The starting design was an antibody Fv set against a largely helical face of an XRE family transcriptional regulator from Actinomycetes.

Target: MTEKVFLTSDLARAARAFTKVSAATIAKKAGVTREQVKEFERGRGNLSDDEKSRVRASLEFYGALFIPEDDLAGYGVRRRYTREKLMRLNDWEDEGGYS

Starting design: VH: QVQLVQSGAEVKKPGASVKVSCKASGYTFTFDAIEWVRQAPRQGLEWMGEIFQSDYLTRLNQKFKDRVTMTRDTSTSTVYMELSSLRSEDTAVYYCARDTPFIPMDYWGQGTLVTVSS VL: DIVMTQTPLSLSVTPGQPASISCRSSQSLLQEDKTDDLYWYLHKPGQPPQLLIYEASNRFSGVPDRFSGSGSGTDFTLKISRVEAEDVGVYYCMQGLQHPYTFGGGTKVEIK

The predicted pose of the binder on its target:
Amino acid sequence: MTEKVFLTSDLARAARAFTKVSAATIAKKAGVTREQVKEFERGRGNLSDDEKSRVRASLEFYGALFIPEDDLAGYGVRRRYTREKLMRLNDWEDEGGYS
Amino acid sequence: QVQLVQSGAEVKKPGASVKVSCKASGYTFTFDAIEWVRQAPRQGLEWMGEIFQSDYLTRLNQKFKDRVTMTRDTSTSTVYMELSSLRSEDTAVYYCARDTPFIPMDYWGQGTLVTVSS
Amino acid sequence: DIVMTQTPLSLSVTPGQPASISCRSSQSLLQEDKTDDLYWYLHKPGQPPQLLIYEASNRFSGVPDRFSGSGSGTDFTLKISRVEAEDVGVYYCMQGLQHPYTFGGGTKVEIK
Repeated sequence: MTEKVFLTSDLARAARAFTKVSAATIAKKAGVTREQVKEFERGRGNLSDDEKSRVRASLEFYGALFIPEDDLAGYGVRRRYTREKLMRLNDWEDEGGYS
Repeated sequence: QVQLVQSGAEVKKPGASVKVSCKASGYTFTFDAIEWVRQAPRQGLEWMGEIFQSDYLTRLNQKFKDRVTMTRDTSTSTVYMELSSLRSEDTAVYYCARDTPFIPMDYWGQGTLVTVSS
Repeated sequence: DIVMTQTPLSLSVTPGQPASISCRSSQSLLQEDKTDDLYWYLHKPGQPPQLLIYEASNRFSGVPDRFSGSGSGTDFTLKISRVEAEDVGVYYCMQGLQHPYTFGGGTKVEIK
């Protein structure tokens, strides 16, 4: 059984908006180009399954938390870090303390 | 508190491989990246690459990409860096470092000396 | 690759006196949000490297206020207002703007 990564254009746009980082920043960590990220977010570009996995992981690295579809609601994304924790940028406690 | 603890020193012959481990504790390892940096004797620091989430989510310095494999075991909060086809120029201290979205390489492991000699 | 050049290669400092370390990059490290992607690390003997300054001028948690970073673009400076014995080690600048991440050659600080 092959498990495909789930990332749609609208989900990527929403997730990056929550991270507040540029498409260039996402692309750097994902190992794709800035233009690939921007075109994908606009619904015009193609990303391979591998590239989608890397973009999704980059978005997660920068603070997106993806929520799968269930019986009650469709797929979504939320911020991993609360507003209070984001204001404590220099705190080196574990991520549980950051989130 | 955040700690990165690396495996012990190794002595290898040219052509062999070495696998260095880096165990993280004191934080939730799920989304952060681990960077690998080495320092040859009397040389500067050299970035080798990074891994986050899984084996295929890596970014490698092109200098090493054919010889470096990085893997991750989230159940033990451990990352591995394997360098193959060792040469004497690979003698160095190898460091792992935590990379967070806000601050890169904020905490480093103690280093692992790898000596390659014939 | 972005080349990072540090000067001096070493410093011998009388305890209590200031020290200054220069770092220059081959390209601007200024990001779109107007922060510089420049970091300072200290590698003390027998210890792992430790972060001192992030984004050119911000002290990392627990770093004494005698350490300060300044500069922007291509020219950066780390200053120690009063060098103490515990400050001995090798200082490195690093750029985080693009892969591969690259470091300066290091500046060894010793007490004379």

All structures and all changes in binding described here were computed, and none was checked by experiment. Residues are numbered sequentially along each chain, not by an antibody scheme.

The heavy chain made most of the interface. Its Glu35, Glu50 and Asp99 formed salt bridges with target Lys29, while its Ala33, Asp99 and Pro101 gathered around target Phe61. Its CDR-H2 loop lay along the target helix running through Ser53 and Glu60, and the light chain reached target Lys28. Each candidate was made from, and compared with, the best design so far, called the parent sequence.

## Candidate 1: light-chain G96Y

Light-chain Gly96, in CDR-L3, made a backbone hydrogen bond to target Lys28. Tyrosine was predicted to be tolerated, ranking about level, and was not kept. It preserved that bond and added one to target Lys29, while heavy-chain Leu57 lost contact with target Ser53.

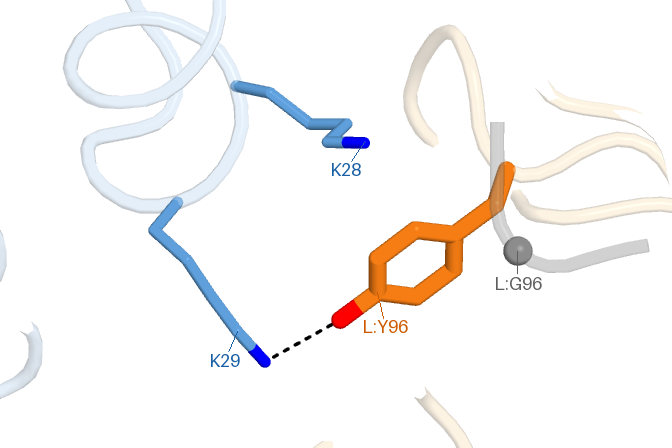
Light-chain G96Y is shown with the old residue in gray, the new one in orange, and target Lys28 and Lys29 in blue. Each close-up shows one of several predicted models, with close polar atoms joined by dashes; the text counts only contacts that most of the models share.

## Candidate 2: heavy-chain T28D, F31L, Q53N and F102R

In the heavy chain, Thr28 had no stable contact, Phe31 rested against target Glu60 and Arg80, Gln53 hydrogen-bonded to target Glu60, and Phe102 grazed target Leu86. Together the mutations were predicted to weaken binding. No reliable pose emerged, and no single mutation could be blamed.

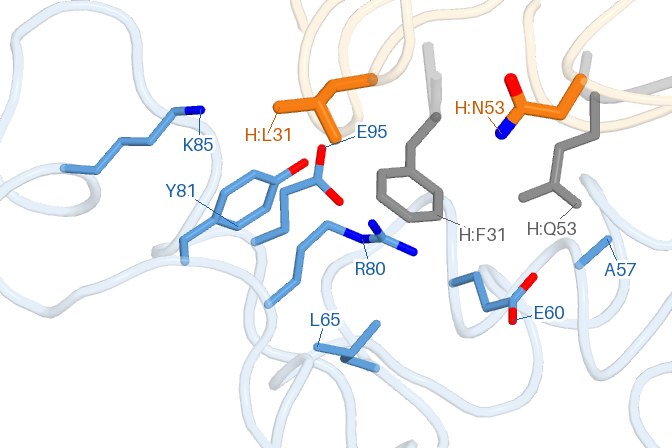
Heavy-chain F31L and Q53N appear with target residues including Ala57, Glu60 and Arg80.

## Candidate 3: heavy-chain F102M

Methionine replaced the CDR-H3 ring that just brushed target Leu86. The candidate ranked lower and could not be placed with confidence. So slight an original contact did not explain the loss.

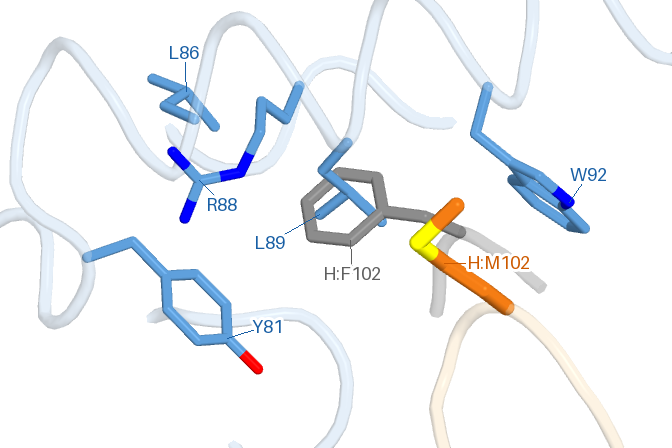
Heavy-chain F102M is drawn near target Tyr81, Leu86, Leu89 and Trp92.

## Candidate 4: heavy-chain F31L

Tested alone, F31L removed the CDR-H1 ring lying against target Glu60 and Arg80. It was predicted to be damaging, and the pose became uncertain. Hydrophobicity alone was apparently insufficient, perhaps because a flat ring covers those long side chains better than branched leucine does.

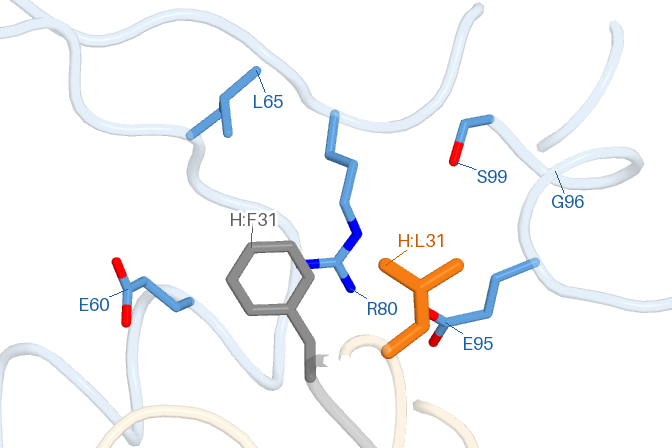
Heavy-chain F31L is laid onto the earlier pose beside target Glu60, Leu65 and Arg80.

## Candidate 5: heavy-chain F31K

The same phenylalanine became lysine, bringing a positive charge toward target Glu60 and Arg80. This was predicted to diminish binding, again without a dependable pose. Lysine could in principle pair with the glutamate, but losing the ring and approaching an arginine may have cost more.

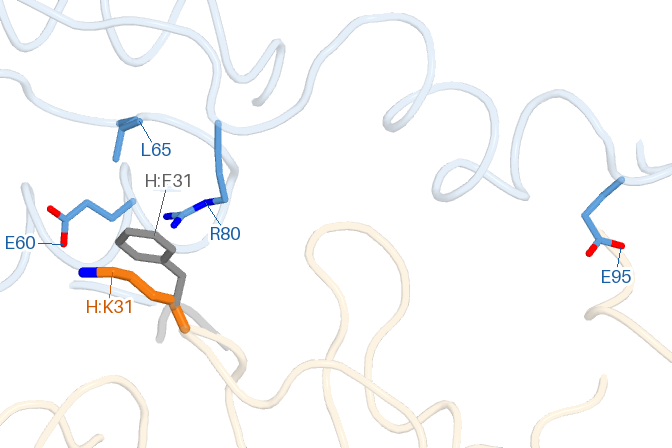
Heavy-chain F31K is shown with target Glu60, Leu65, Arg80 and Glu95.

## Candidate 6: heavy-chain L57V

Heavy-chain Leu57, in CDR-H2, leaned on target Ser53 and Arg54. Shortening it to valine was predicted to strengthen binding, and this became the parent sequence. Valine kept those contacts and added target Ala57. The pose shifted, and heavy-chain Arg59 gained a hydrogen bond to the backbone of target Lys29 and contact with target Ala30. The shorter side chain probably let the loop settle closer to the helix.

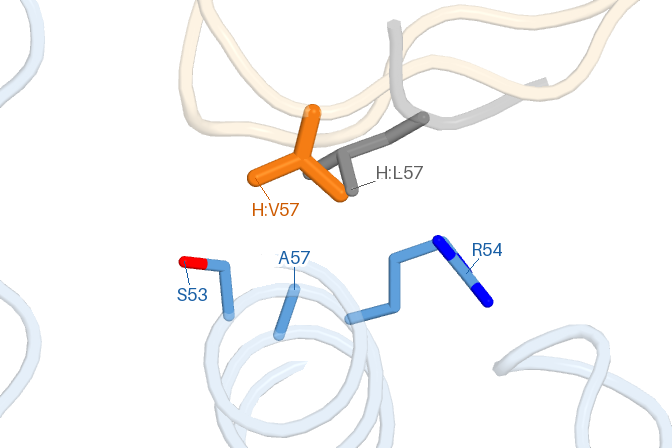
Heavy-chain L57V appears beside target Ser53, Arg54 and Ala57.

## Candidate 7: heavy-chain F31H, Q53M and F102T, light-chain G96P

In the new parent sequence, heavy-chain Phe31 lay against target Leu65 and Arg80, heavy-chain Gln53 skimmed target Ala57, Glu60 and Phe61, and heavy-chain Phe102 met target Leu89. Light-chain Gly96 still bonded to target Lys28. The combination was predicted to be severely damaging and gave no trustworthy pose. Losing both phenylalanines or constraining CDR-L3 with proline could each have contributed.

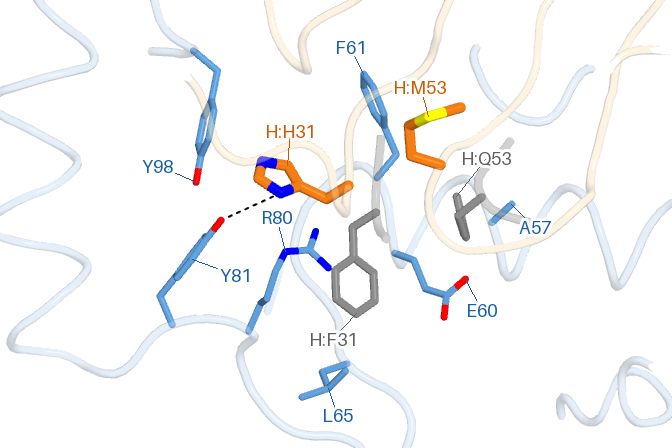
Heavy-chain F31H and Q53M are drawn with target residues including Glu60, Phe61, Leu65 and Arg80.

## Candidate 8: heavy-chain A33L and P101W

Heavy-chain Ala33 and Pro101 both touched target Phe61, and the proline also met target Tyr62. Enlarging both was predicted to destabilize the complex greatly. The pose was unresolved, but tryptophan may have crowded the site or removed a backbone restraint that CDR-H3 needed. Leucine's share was not isolated.

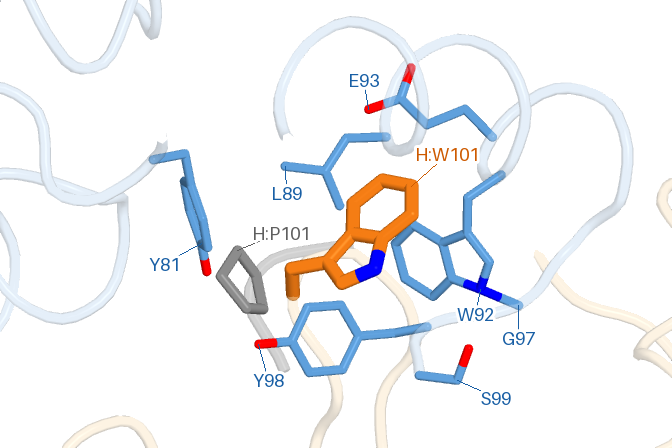
Heavy-chain P101W is laid onto the earlier pose near target Tyr81, Leu89, Trp92 and Tyr98.

## Candidate 9: heavy-chain F31E and A33L, light-chain G96D

These mutations replaced heavy-chain Phe31 at target Leu65 and Arg80, heavy-chain Ala33 at target Phe61, and light-chain Gly96 at target Lys28. The candidate ranked far lower, with no convincing placement. Acids near arginine and lysine look attractive, but burying charge is costly, and every earlier candidate lacking the heavy-chain Phe31 ring had also fallen.

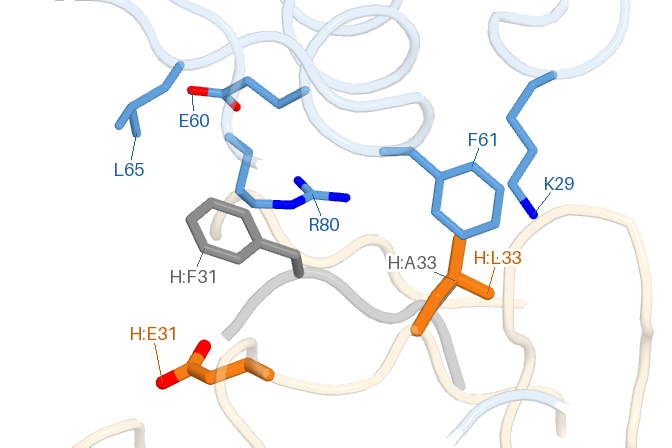
Heavy-chain F31E and A33L are overlaid on the earlier pose with target Lys29, Glu60, Phe61, Leu65 and Arg80.

## Candidate 10: light-chain H99F

Light-chain His99, in CDR-L3, made no persistent contact with the target. Phenylalanine there was predicted to weaken binding. It found no steady partner either, and heavy-chain Arg59 lost contact with target Ala30, suggesting an indirect effect.

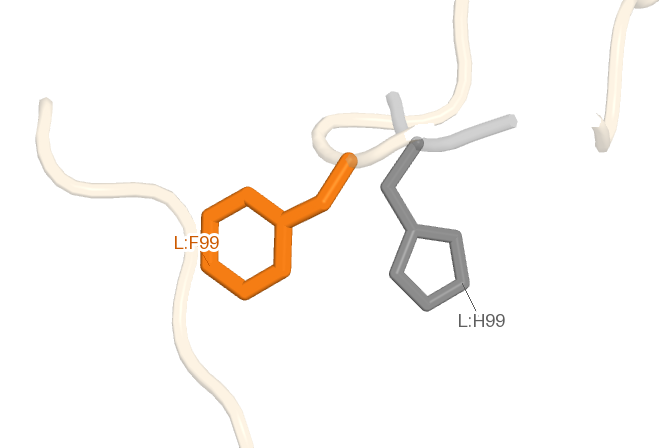
Light-chain H99F is shown with no target residue close enough to draw.

## Candidate 11: heavy-chain Y56G and P101L, light-chain S61P

Heavy-chain Tyr56 grazed target Met1 and Thr2, heavy-chain Pro101 sat against target Phe61 and Tyr62, and light-chain Ser61 had no regular contact. This candidate ranked lower. It adopted a different pose, in which the leucine met target Val21 and Tyr62 but not Phe61, and the other new residues engaged nothing steadily. Giving up the proline's fit was a plausible cause, though not an isolated one.

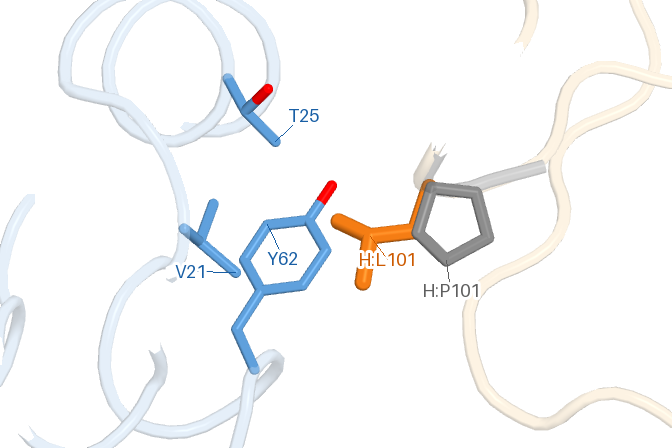
Heavy-chain P101L appears with target Val21, Thr25 and Tyr62, the old binder laid onto the new pose.

## Candidate 12: light-chain Q31F, D33E and G96N

Light-chain Gln31, in CDR-L1, hydrogen-bonded to target Lys28, as did the backbone of light-chain Gly96, while light-chain Asp33 had no lasting contact. The set was predicted to boost binding and became the parent sequence. In a shifted pose, the new phenylalanine covered target Ala24, Thr25 and Lys28, and light-chain Glu32 also reached target Ala24. The asparagine only brushed target Lys28, and light-chain Glu33 stayed unengaged. Broader packing on this helix may have outweighed the lost hydrogen bonds, although the mutations were not separated.

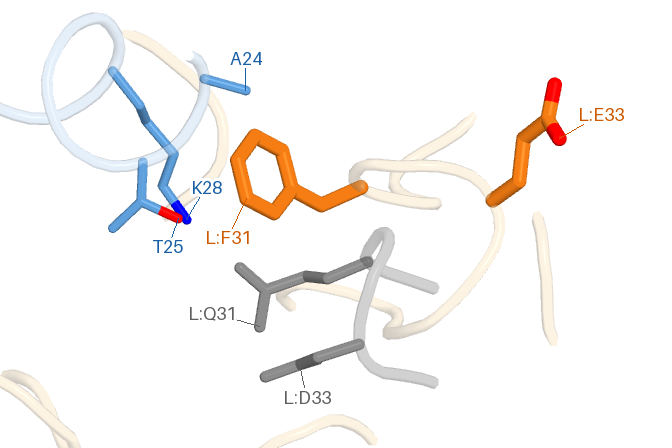
Light-chain Q31F and D33E are shown beside target Ala24, Thr25 and Lys28.

## Candidate 13: heavy-chain A33F and T100S

Heavy-chain Ala33 touched target Phe61, and heavy-chain Thr100 rested on target Tyr98. The pair of mutations was predicted to stabilize the complex and was carried forward. The new ring spanned target Lys29 and Phe61, while the serine just reached Phe61.

As the pose shifted, heavy-chain Asp55 formed a salt bridge with target Arg56, and heavy-chain Phe31 and Phe52 gained target Leu65 and Glu60, respectively. That Phe52 left target Lys29, and heavy-chain Arg59 released target Ala30 and the Lys28 backbone. Heavy-chain position 33 could thus accept bulk, at least as a flat ring, which may suit both the lysine's aliphatic stem and the neighboring aromatic. Neither mutation was tested alone.

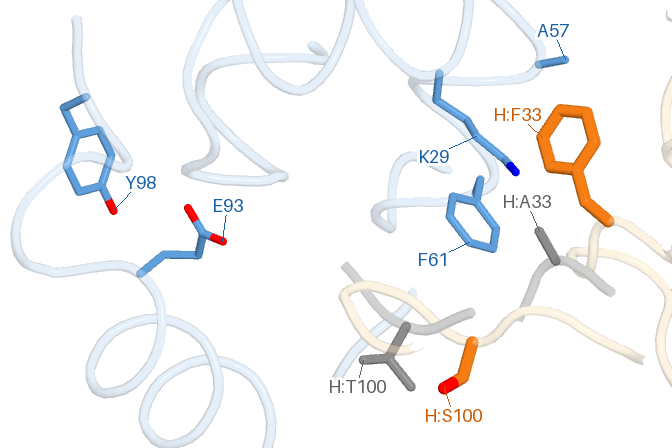
Heavy-chain A33F and T100S are drawn with target residues including Lys29, Phe61 and Tyr98.

## Candidate 14: heavy-chain F31Y, D55W and D99Q, light-chain E32W

Heavy-chain Phe31 contacted target Glu60, Leu65 and Arg80, and light-chain Glu32 touched target Ala24. Heavy-chain Asp55 paired with target Arg56 while lying near Glu60, and heavy-chain Asp99 paired with target Lys29 while touching Phe61. The mutations were predicted to diminish binding.

The pose moved, with heavy-chain Trp55 meeting target Glu3, Val5 and Arg56, and light-chain Trp32 adding target Arg34. However, both salt bridges disappeared, the tyrosine missed target Leu65, and heavy-chain Phe102 lost target Val21 and Tyr62. Extra aromatic surface and regained hydrogen bonds to target Lys28 apparently did not compensate.

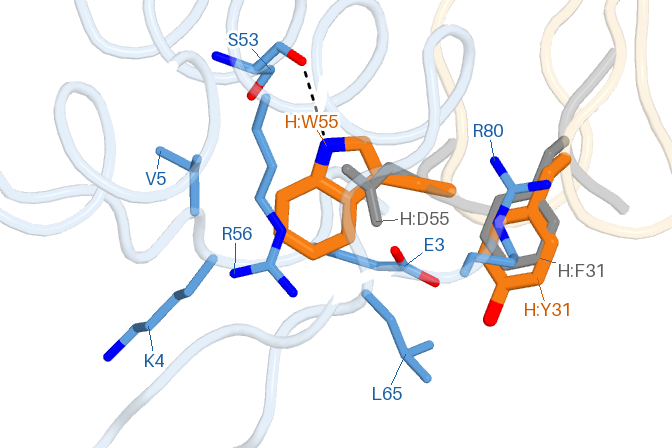
Heavy-chain D55W and F31Y appear with target residues including Glu3, Val5, Arg56 and Arg80.

## Candidate 15: heavy-chain S54L

Heavy-chain Ser54, in CDR-H2, made glancing contact with target Glu60. Leucine was predicted to be tolerated without clear gain, so the parent sequence stood. It packed against that glutamate, but heavy-chain Phe31 lost the same contact as the pose shifted, suggesting an even trade.

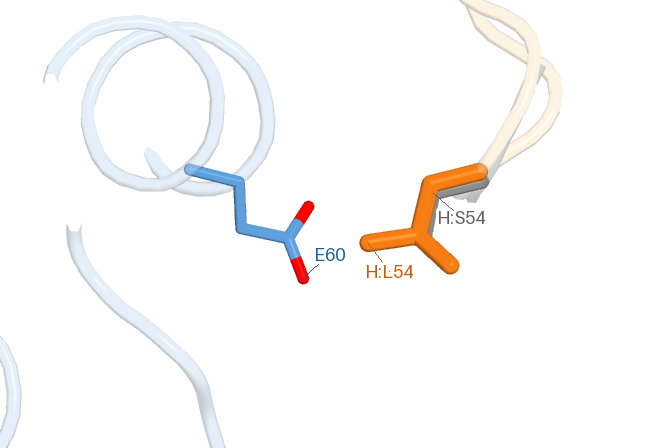
Heavy-chain S54L is shown beside target Glu60.

## Candidate 16: heavy-chain D32F and S54L, light-chain D36N and H99F

Heavy-chain Asp32 and Ser54 lightly touched target Phe61 and Glu60, respectively, while light-chain Asp36 and His99 had no stable partners. The combination was predicted to be advantageous and became the parent sequence.

The leucine lay against target Glu60, but both new phenylalanines made only marginal contact. In the adjusted pose, light-chain Tyr101 hydrogen-bonded to target Lys29, and heavy-chain Arg59 moved its bond from the backbone of target Lys29 to that of Ala30. Heavy-chain Phe31 lost target Glu60, and heavy-chain Asp99 lost target Phe61. Alone, S54L had been neutral and H99F unfavorable on an earlier parent sequence, so the gain may have come from removing the aspartates or from the mutations acting together.

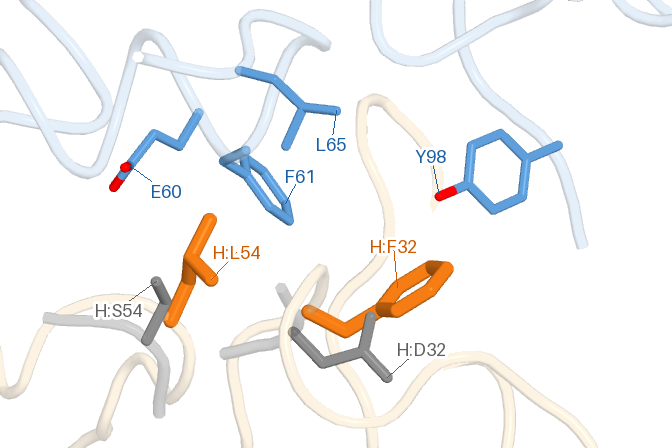
Heavy-chain S54L and D32F are drawn with target Glu60, Phe61, Leu65 and Tyr98.

## Candidate 17: heavy-chain F32P and F102D, light-chain F31Y

Heavy-chain Phe32 skimmed target Phe61, heavy-chain Phe102 nestled against target Val21, Thr25 and Tyr62, and light-chain Phe31 covered target Ala24, Thr25 and Lys28. Replacing them was predicted to weaken binding sharply. The pose shifted, the proline still skimmed target Phe61, and the aspartate held no steady contact. The tyrosine lost target Thr25 but bonded to the Ala24 backbone, and light-chain Glu32 gained a salt bridge to target Arg34. Uncovering the largely nonpolar patch beneath heavy-chain Phe102 was the likeliest cost.

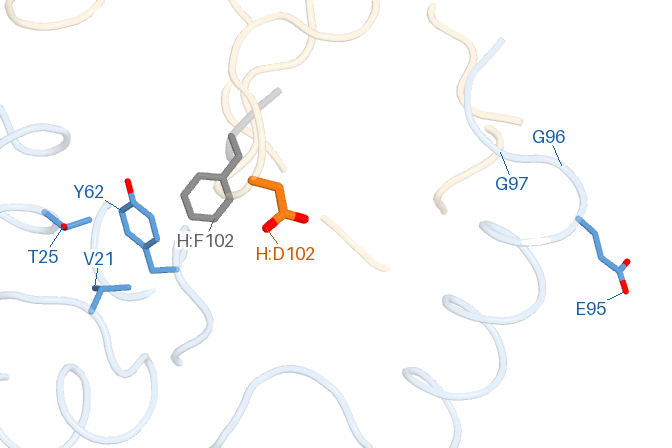
Heavy-chain F102D appears with target residues including Val21, Thr25 and Tyr62.

## The best design

Candidate 16 was the best overall, ranking far higher than the start, with a confidently modelled interface. It carried heavy-chain D32F, A33F, S54L, L57V and T100S, and light-chain Q31F, D33E, D36N, G96N and H99F.

Its sequence: VH: QVQLVQSGAEVKKPGASVKVSCKASGYTFTFFFIEWVRQAPRQGLEWMGEIFQLDYVTRLNQKFKDRVTMTRDTSTSTVYMELSSLRSEDTAVYYCARDSPFIPMDYWGQGTLVTVSS VL: DIVMTQTPLSLSVTPGQPASISCRSSQSLLFEEKTNDLYWYLHKPGQPPQLLIYEASNRFSGVPDRFSGSGSGTDFTLKISRVEAEDVGVYYCMQNLQFPYTFGGGTKVEIK

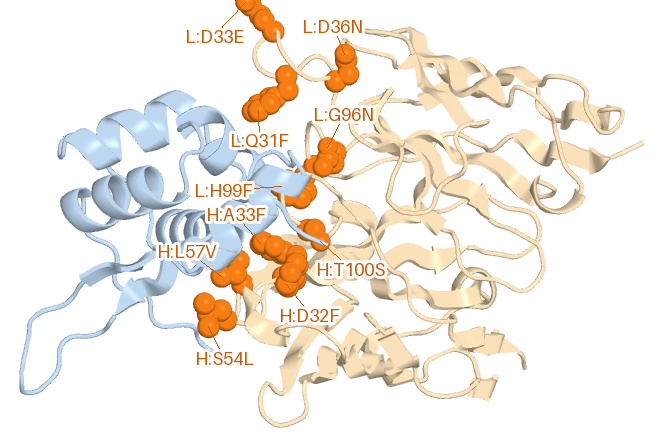
The whole final complex shows the target in pale blue, the binder in pale orange, and side chains that differ from the start as orange spheres.

## What the target wants

The predictions favored acidic partners for the target's basic residues, surrounded by aromatic packing. Heavy-chain Glu35, Glu50 and Asp99 held target Lys29, helped by light-chain Tyr101. Light-chain Asp37 paired with target Lys28, and heavy-chain Asp55 with target Arg56.

Phenylalanine was favored at heavy-chain 31 against target Arg80, and at heavy-chain 102 against target Val21, Thr25 and Tyr62, with single mutations supporting both positions. Combined mutations also supported it at heavy-chain 33, over target Lys29 and Phe61, and at light-chain 31, along target Ala24, Thr25 and Lys28. Compact residues suited heavy-chain 57, where valine fitted the target helix at Ser53, Arg54 and Ala57, and apparently heavy-chain 101, where proline met target Phe61 and Tyr62.

The predictions argued against replacing heavy-chain Phe31 or Phe102, even with another hydrophobic residue, and less directly against enlarging heavy-chain Pro101 or trading salt bridges for bulk. An added contact did not by itself improve predicted binding when another was lost elsewhere.